Recognition of an exosporium protein surface by a three-helix minibinder

The target is exosporium protein C from Bacillus; the sequence shown may be a single domain of it. The exosporium is the outermost layer of the spore in some Bacillus species.

Target sequence: MGTAGPTGPTGPASPQTAIFFNNLFGSTSVYNPPTIPLNTEVTVVSVPNVSVTSGQNIKVDYALAIEAVNTANSNIIVEIRLYRGGTLVQTRIFNRSLAAAGTQRFPLASTIVDTVPATATVEYSVRVVVTTASNVTSAAAFNRDLNLIRFP

The binder is a minibinder of 90 residues, and the design from which the work began is given here.

Starting binder sequence: HHEEEEEESEEEEQYQRRQQRNQQAQDFFNRKLRELERRGGIPPNLEQDIQDFIYNMGLTPQEQQEMQQIMEQMKRMLEQALEIMQQHHQ

Folding the sequences together gives this model.
């Protein structure tokens, strides 16, 4: 629950403004058949232990790059999913078609204000799902940032 | 199997060290956020305090580069937090 000191019956925590974050340099594979086939949800960064109070607003920012290795006339469709614990709170869809073969890295970022429905300690996570891969050999998520500002 | 097990153990150890450093940085910036709230503005010694924090972590060159990027991001978050507080007249 919150960071209230040792007291009798626990009242609602009055959490102050706080910053939570995680950053993972390098990469995490998100598509690499047969090991990671299409429609496989991969957590690419998470921020654990976020104490929240019902009705509280959390500003959530994430950034990452998706790198795809493709052959000619490729298409990739990727969902970037933001979770509060086990609850999906945002989906962004990335769709890219390329005529030329190569390795391409695409930067992605999103901002949302998440209004928390219940007092809890939760994990926020960004998860990636490749839902379409035509002429795509593999894909990975690079340089993942997940940043939170909790409002009082 | 032995080499695979060692490689996985080293990756897990690096991940845990990185998470510990990120937690330390988070704690540092939340202390700076408290100072920002008390003063009504960016702490005057913030940059020096950041550099002292990084120095005292004893980082490798690669880890220092990563931490500098994290610190730049956290400074932007402090600025955003200040703007939010001012818009709500705290």
């Amino acid at each position: 629950m919150g960071t209230a000191g040792p007291t009798g019956p626990t009242g609602p925590a009055s959490p102050q403004t706080a910053i939570f974050f995680n950053n993972l340099f390098g990469s995490t594979s998100v598509y690499n058949p047969p090991t990671i086939p299409l429609n496989t949800e991969v957590t690419v960064v998470s921020v654990p232990n976020v104490s929240v109070t019902s009705g509280q607003n959390i500003k959530v920012d994430y950034a990452l790059a998706i790198e795809a290795v493709n052959t000619a006339n490729s298409n990739i469709i990727v969902e970037i999913r933001l979770y509060r614990g086990g609850t999906l709170v945002q989906t962004r869809i990335f769709n890219r078609s390329l005529a030329a073969a190569g390795t391409q890295r695409f930067p992605l970022a999103s901002t949302i204000v998440d209004t928390v429905p219940a007092t809890a300690t939760v994990e926020y996570s960004v998860r990636v799902v490749v839902t379409t891969a035509s002429n795509v050999t593999s894909a990975a998520a690079f340089n993942r940032d997940l940043n939170l500002i909790r409002f009082p | 199997h032995h080499e695979e097990e060692e490689e996985e153990s080293e990756e897990e150890e690096q991940y845990q060290r990185r998470q510990q450093r990120n937690q330390q940085a988070q704690d540092f910036f939340n202390r700076k956020l408290r100072e920002l709230e008390r003063r009504g503005g960016i702490p005057p010694n913030l940059e020096q305090d950041i550099q002292d924090f990084i120095y005292n972590m004893g980082l490798t060159p690669q880890e220092q580069q990563e931490m500098q990027q994290i610190m730049e991001q956290m400074k932007r978050m402090l600025e955003q937090a200040l703007e939010i507080m001012q818009q709500h007249h705290q």

The site on the target was built mainly from strands. One ran from A18 to L24, another contributed N147 to F151, and V47 and K59 lay nearby; Q16, T17, F25 and G26 came from loops. The surface was mixed. The side chains of I19, F21, F25, L148, I149 and F151 offered nonpolar area, while N22, N23, N147 and K59 offered polar groups.

Two binder helices met this surface. On helix 1, the binder's Q19 and N22 hydrogen-bonded to the target's N22, Q26 and N30 reached the backbone of F21 and I19, and L33 and R34 covered the stretch from Q16 to A18. On helix 3, E66, Q69 and I70 lay against F25, M74 touched F21, M77 covered I19 and N147 to I149, Q80 hydrogen-bonded to K59, and I84 met F151.

Both the structures and the outcomes below were computed by a structural model; they are likely, but none has been tested by experiment. Each variant was compared with the parent, meaning the most favorable design reached up to that point.

The first variant combined R to P at position 34 with I to V at position 70. Together these changes probably impair binding, and the parent was kept. In the parent, the binder's R34 hydrogen-bonded to Q16 and to the backbone of T17; P34 kept only a marginal contact with Q16. V70 still met F21 but no longer N23 or F25. A likely reason is the loss of polar and nonpolar contacts at once, though the pair does not show which loss mattered more.

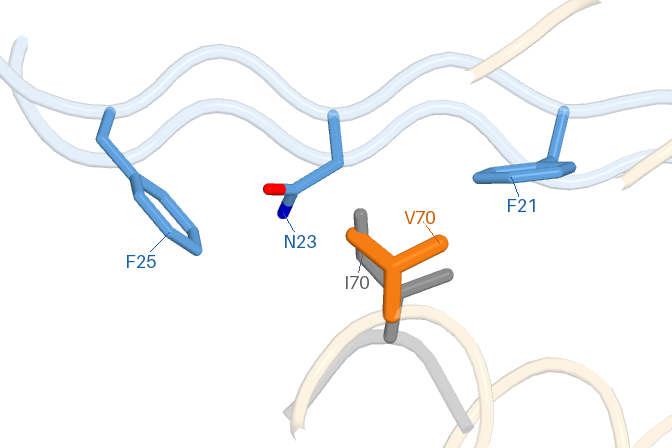
Close-up of I to V at position 70, with the old side chain in gray, the new one in orange and the target's F21, N23 and F25 in blue. Here and below, any dashes link polar atoms that lie close in one sampled model; the text follows the consensus of the predictions, so the two can differ.

Next came L to R at position 33 with R to Y at position 34, both on helix 1. The variant showed greatly reduced predicted binding to the target, so the parent did not change. L33 had rested on T17 and A18, beside R34 with its hydrogen bonds. The model did not place the variant reliably, so its new contacts cannot be read. One plausible factor is that a charged side chain replaced a nonpolar one at position 33.

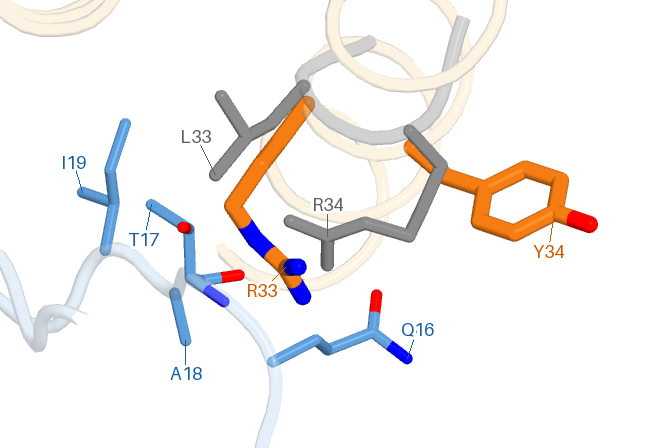
Close-up of L to R at position 33 and R to Y at position 34, laid onto the earlier design's pose, with the target's Q16, T17, A18 and I19.

The following variant carried Q to R at position 23, on helix 1, and I to M at position 84, on helix 3. With both changes, the complex is predicted to form far more readily, and this design became the parent. Q23 had made no steady contact with the target, whereas R23 hydrogen-bonded to the backbone of F21 and lay against P48. M84 kept the contact with F151 that I84 had made. The longer, charged R23 may account for much of the gain, but the two changes were not separated.

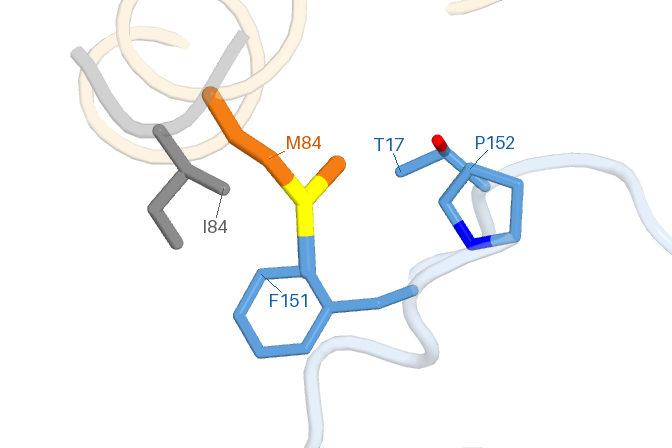
Close-up of I to M at position 84, with the target's T17, F151 and P152.

Position 23 was then changed from R to K, together with Q to E at position 80 on helix 3. Set against the parent, this variant was computed to be worse, and it was not carried forward. K23 lost both the hydrogen bond to the backbone of F21 and the contact with P48. E80 exchanged a hydrogen bond with the target's K59 for a salt bridge, but also brought its negative charge near D61. The attraction and repulsion at position 80 may have largely offset each other.

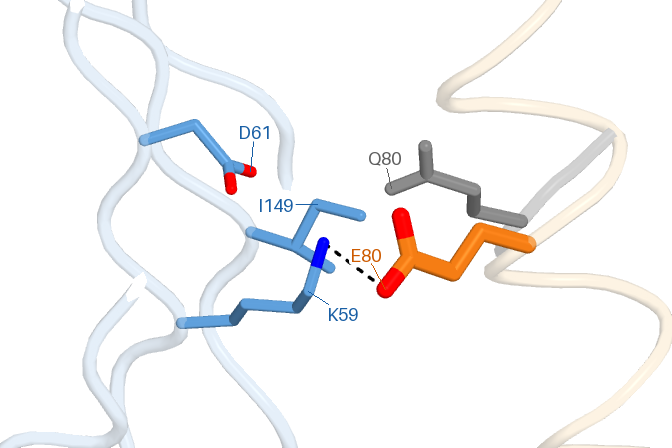
Close-up of Q to E at position 80, with the target's K59, D61 and I149.

Another variant paired R to Q at position 23 with A to E at position 81, on helix 3. These changes probably impair binding severely, and the parent stood. The first removed the side chain that had reached the backbone of F21. The second replaced a small residue that had only grazed T17 and I149. No reliable placement was obtained, so the contacts cannot settle the cause; a charge introduced beside nonpolar I149 may have been unfavorable.

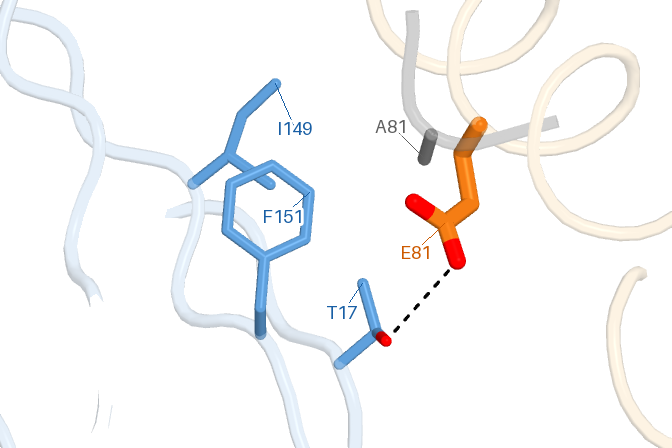
Close-up of A to E at position 81, with the target's T17, I149 and F151.

The next pair was L to M at position 33 and I to F at position 70. The variant showed much reduced predicted binding to the target and was set aside. M33 still touched T17 and gained I19 in place of A18. F70 kept F21 and N23 but lost F25. Elsewhere, R23 lost its hydrogen bond to the backbone of F21, and Q73 lost its contacts with N147. The bulkier aromatic ring at position 70 may have disturbed its surroundings, but the changes came together.

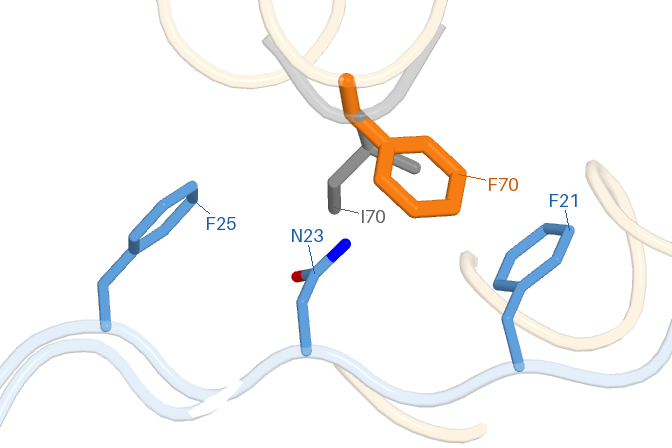
Close-up of I to F at position 70, with the target's F21, N23 and F25.

Q to E at position 80 was then examined alone. With this change, the complex is predicted to form about as readily as before, and the parent was retained. E80 again formed a salt bridge with K59, kept its contact with I149 and sat near the like charge of D61. A balance between those charges would fit the result. It also suggests that, in the earlier pair with K23, the loss came mainly from position 23.

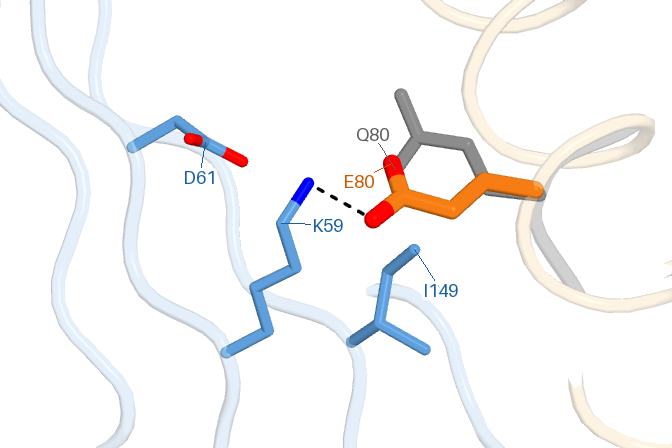
Close-up of Q to E at position 80 as a single change, with the target's K59, D61 and I149.

M to A at position 74, in the middle of helix 3, was also a single change. Relative to the parent, the variant was computed to be better, and it became the new parent. The smaller A74 still met F21. Around it, R18 came to rest on F25, and the binder's N22 moved from F21 to the target's N22 and N23, while Y15 lost L24 and L78 lost I19. The smaller side chain may have allowed a more favorable fit between the helices and the strand.

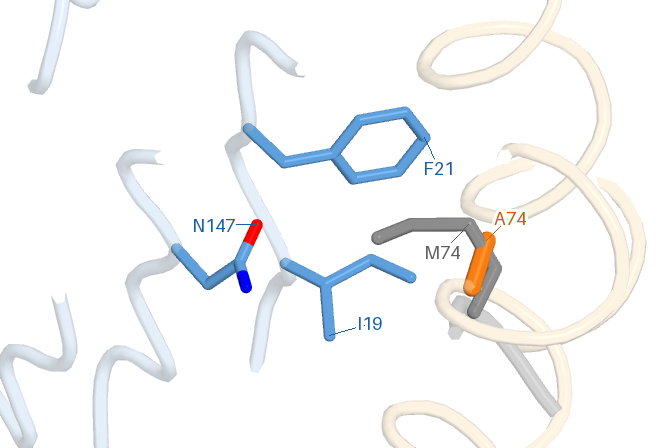
Close-up of M to A at position 74, with the target's I19, F21 and N147.

On this parent, E to I at position 66 was combined with Q to E at position 73. The two changes probably impair binding strongly, and they were not adopted. I66 kept the contact with F25. Q73 had hydrogen-bonded to N23 and rested on N147; E73 lost the hydrogen bond and only brushed N147. The lost polar contact may have contributed, although Q80 regained a hydrogen bond to K59 and the effect of position 66 was not isolated.

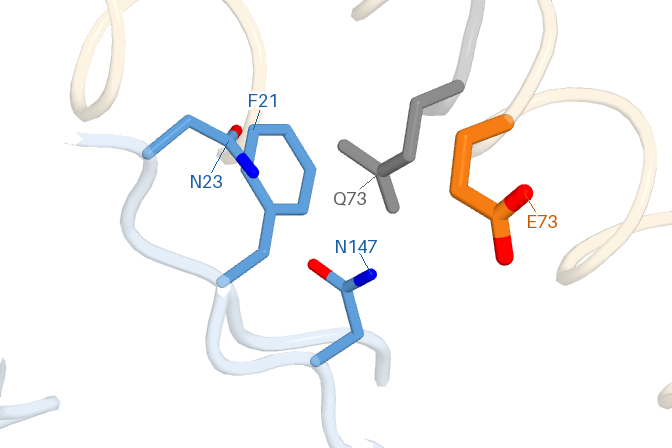
Close-up of Q to E at position 73, with the target's F21, N23 and N147.

Position 66 was changed again, this time from E to L, with I to M at position 70. The variant showed far weaker predicted binding to the target, leaving the parent in place. L66 still touched F25, but M70 exchanged F25 for N23, and Q69 also lost F25. Reduced nonpolar contact with F25 is a possible reason, with the shares of the two changes unresolved.

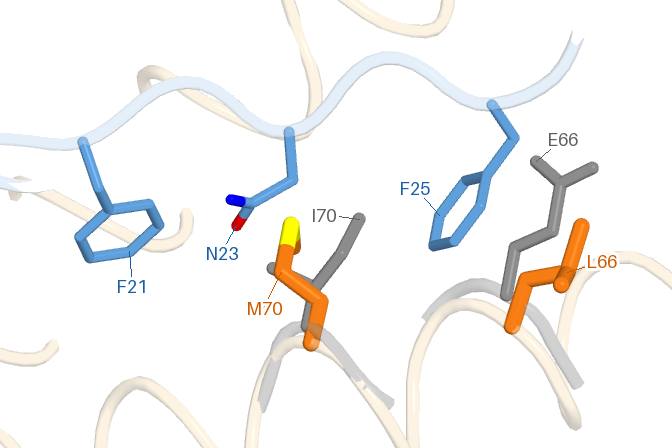
Close-up of I to M at position 70 and E to L at position 66, with the target's F21, N23 and F25.

A further variant joined R to T at position 23 with M to A at position 77. With these changes, the complex is predicted to form much less readily, and the parent was kept. In this parent R23 no longer made steady contact with the target, and neither did T23. M77, by contrast, had covered I19, F21, N147 and L148, and A77 kept only I19. The loss of so much nonpolar contact is the likelier cause, though not a proven one.

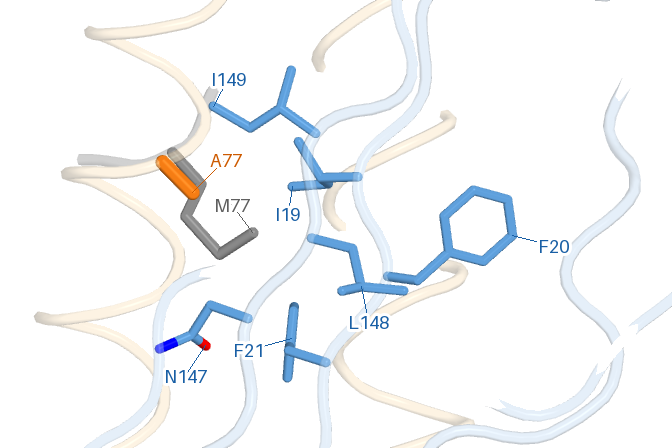
Close-up of M to A at position 77, with the target's I19, F20, F21, N147, L148 and I149.

Q to E at position 64, near the start of helix 3, was made alone. Compared with the parent, the variant was computed to be equivalent, and the parent was not replaced. Neither Q64 nor E64 made steady contact with the target, which fits the small effect. Q73 did lose its hydrogen bond to N23, apparently without a clear penalty.

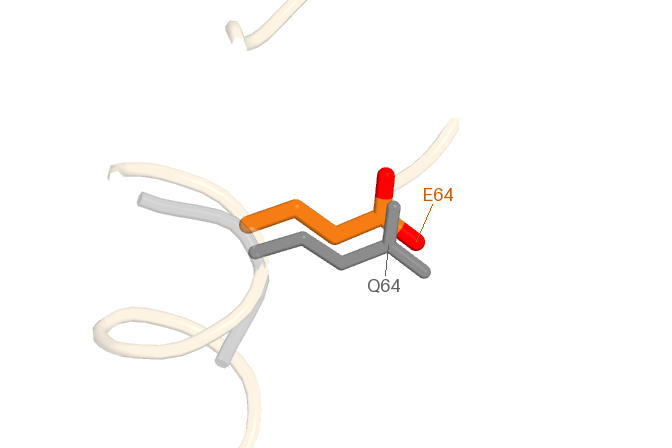
Close-up of Q to E at position 64, where no target residue is close enough to be drawn.

I to L at position 70 was likewise a single change. It probably impairs binding greatly, and I70 was retained. L70 kept F21 but exchanged F25 for N23. R18 also lost F25, and the binder's N22 lost N23, while Y15 gained L24 and N30 gained A18. Both side chains are nonpolar and similar in size, so the difference in shape may be what mattered.

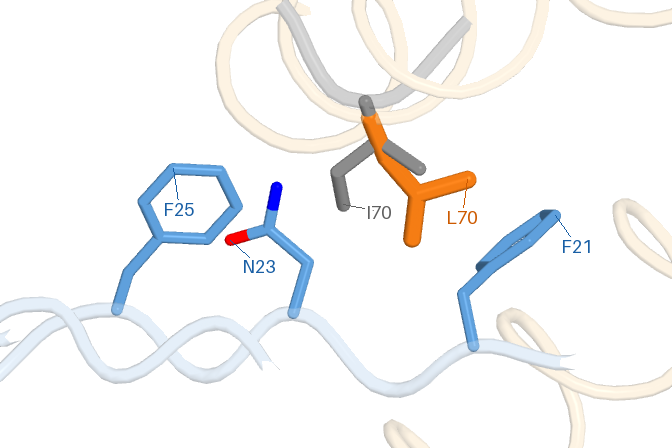
Close-up of I to L at position 70, with the target's F21, N23 and F25.

Q to W at position 69 was then paired with I to N at position 70. The variant showed a large predicted loss of binding to the target and was not carried forward. W69 reached N23 and D145 as well as F25, while N70 hydrogen-bonded to N23 but left F21 and F25. The added aromatic contact did not make up for the other losses; placing a polar side chain against nonpolar residues may be part of the reason.

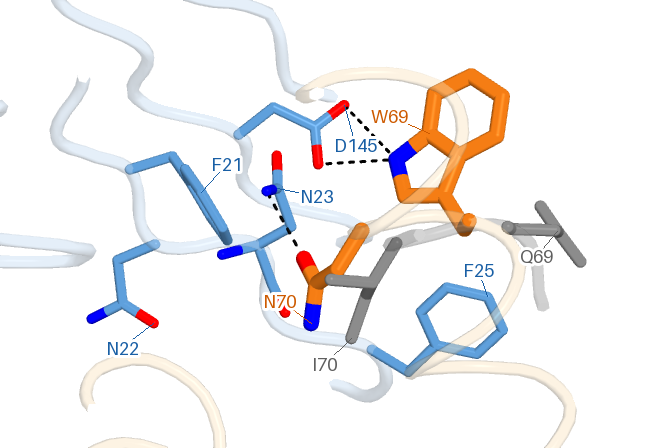
Close-up of I to N at position 70 and Q to W at position 69, with the target's F21, N22, N23, F25 and D145.

R to A at position 23 was combined with Q to H at position 26, both on helix 1. With the two changes, the complex is expected to form far less readily, and the parent remained. H26 preserved the contacts of Q26 with F20 and F21, including the hydrogen bond to the backbone of F21, and position 23 made no steady contact before or after. R18 lost F25, and Q73 lost its hydrogen bond to N23. These modest shifts do not fully explain so large an effect.

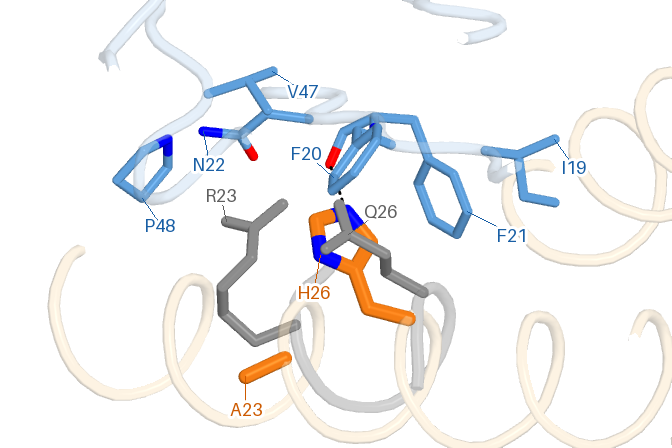
Close-up of Q to H at position 26 and R to A at position 23, with the target's I19, F20, F21, N22, V47 and P48.

The overall best design was therefore the parent carrying R23, A74 and M84, predicted to bind far better than the starting design.

Final binder sequence: HHEEEEEESEEEEQYQRRQQRNRQAQDFFNRKLRELERRGGIPPNLEQDIQDFIYNMGLTPQEQQEMQQIMEQAKRMLEQALEMMQQHHQ

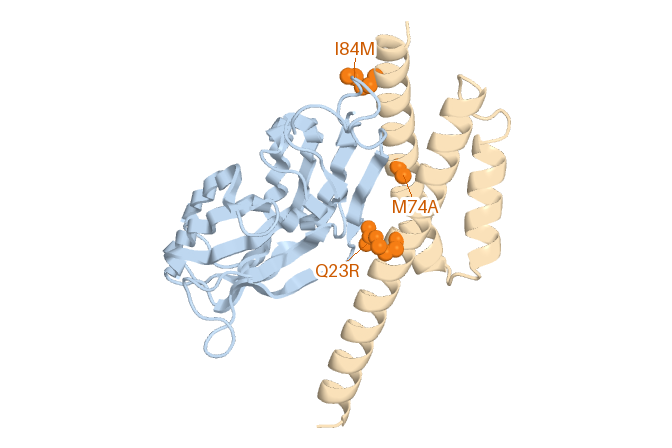
The whole final complex, with the target in pale blue, the binder in pale orange and the side chains that differ from the start as orange spheres.

The predictions favor a binder that sets two helices against this surface and matches its mixed character. Position 70 gives the clearest lesson: it favors I, facing F21 and F25. L alone was much worse, and V, M, F and N all appeared in losing pairs. Position 74 favors a small A beside F21. Position 77 appears to need a long nonpolar side chain such as M, spanning I19, F21, N147 and L148, though its shortening was tested only alongside another change.

On helix 1, R is favored at position 23. K was probably harmful there, and Q, T and A occurred only in losing pairs. Because R23 made no steady contact in the final design, its benefit is not fully explained. Q26, with its hydrogen bond to the backbone of F21, and L33 and R34, near Q16 to A18, are best kept, although their changes were never isolated. The same caution applies to E66, Q69 and Q73. M84 came in together with R23, so its own value is unknown.

Positions 64 and 80 tolerated either Q or E. What the predictions advise against is a polar side chain at position 70, a charge at position 33 or 81, and the assumption that a new contact, even a large aromatic one, will repay the loss of a well-fitted one; the evidence for each of these comes from paired changes.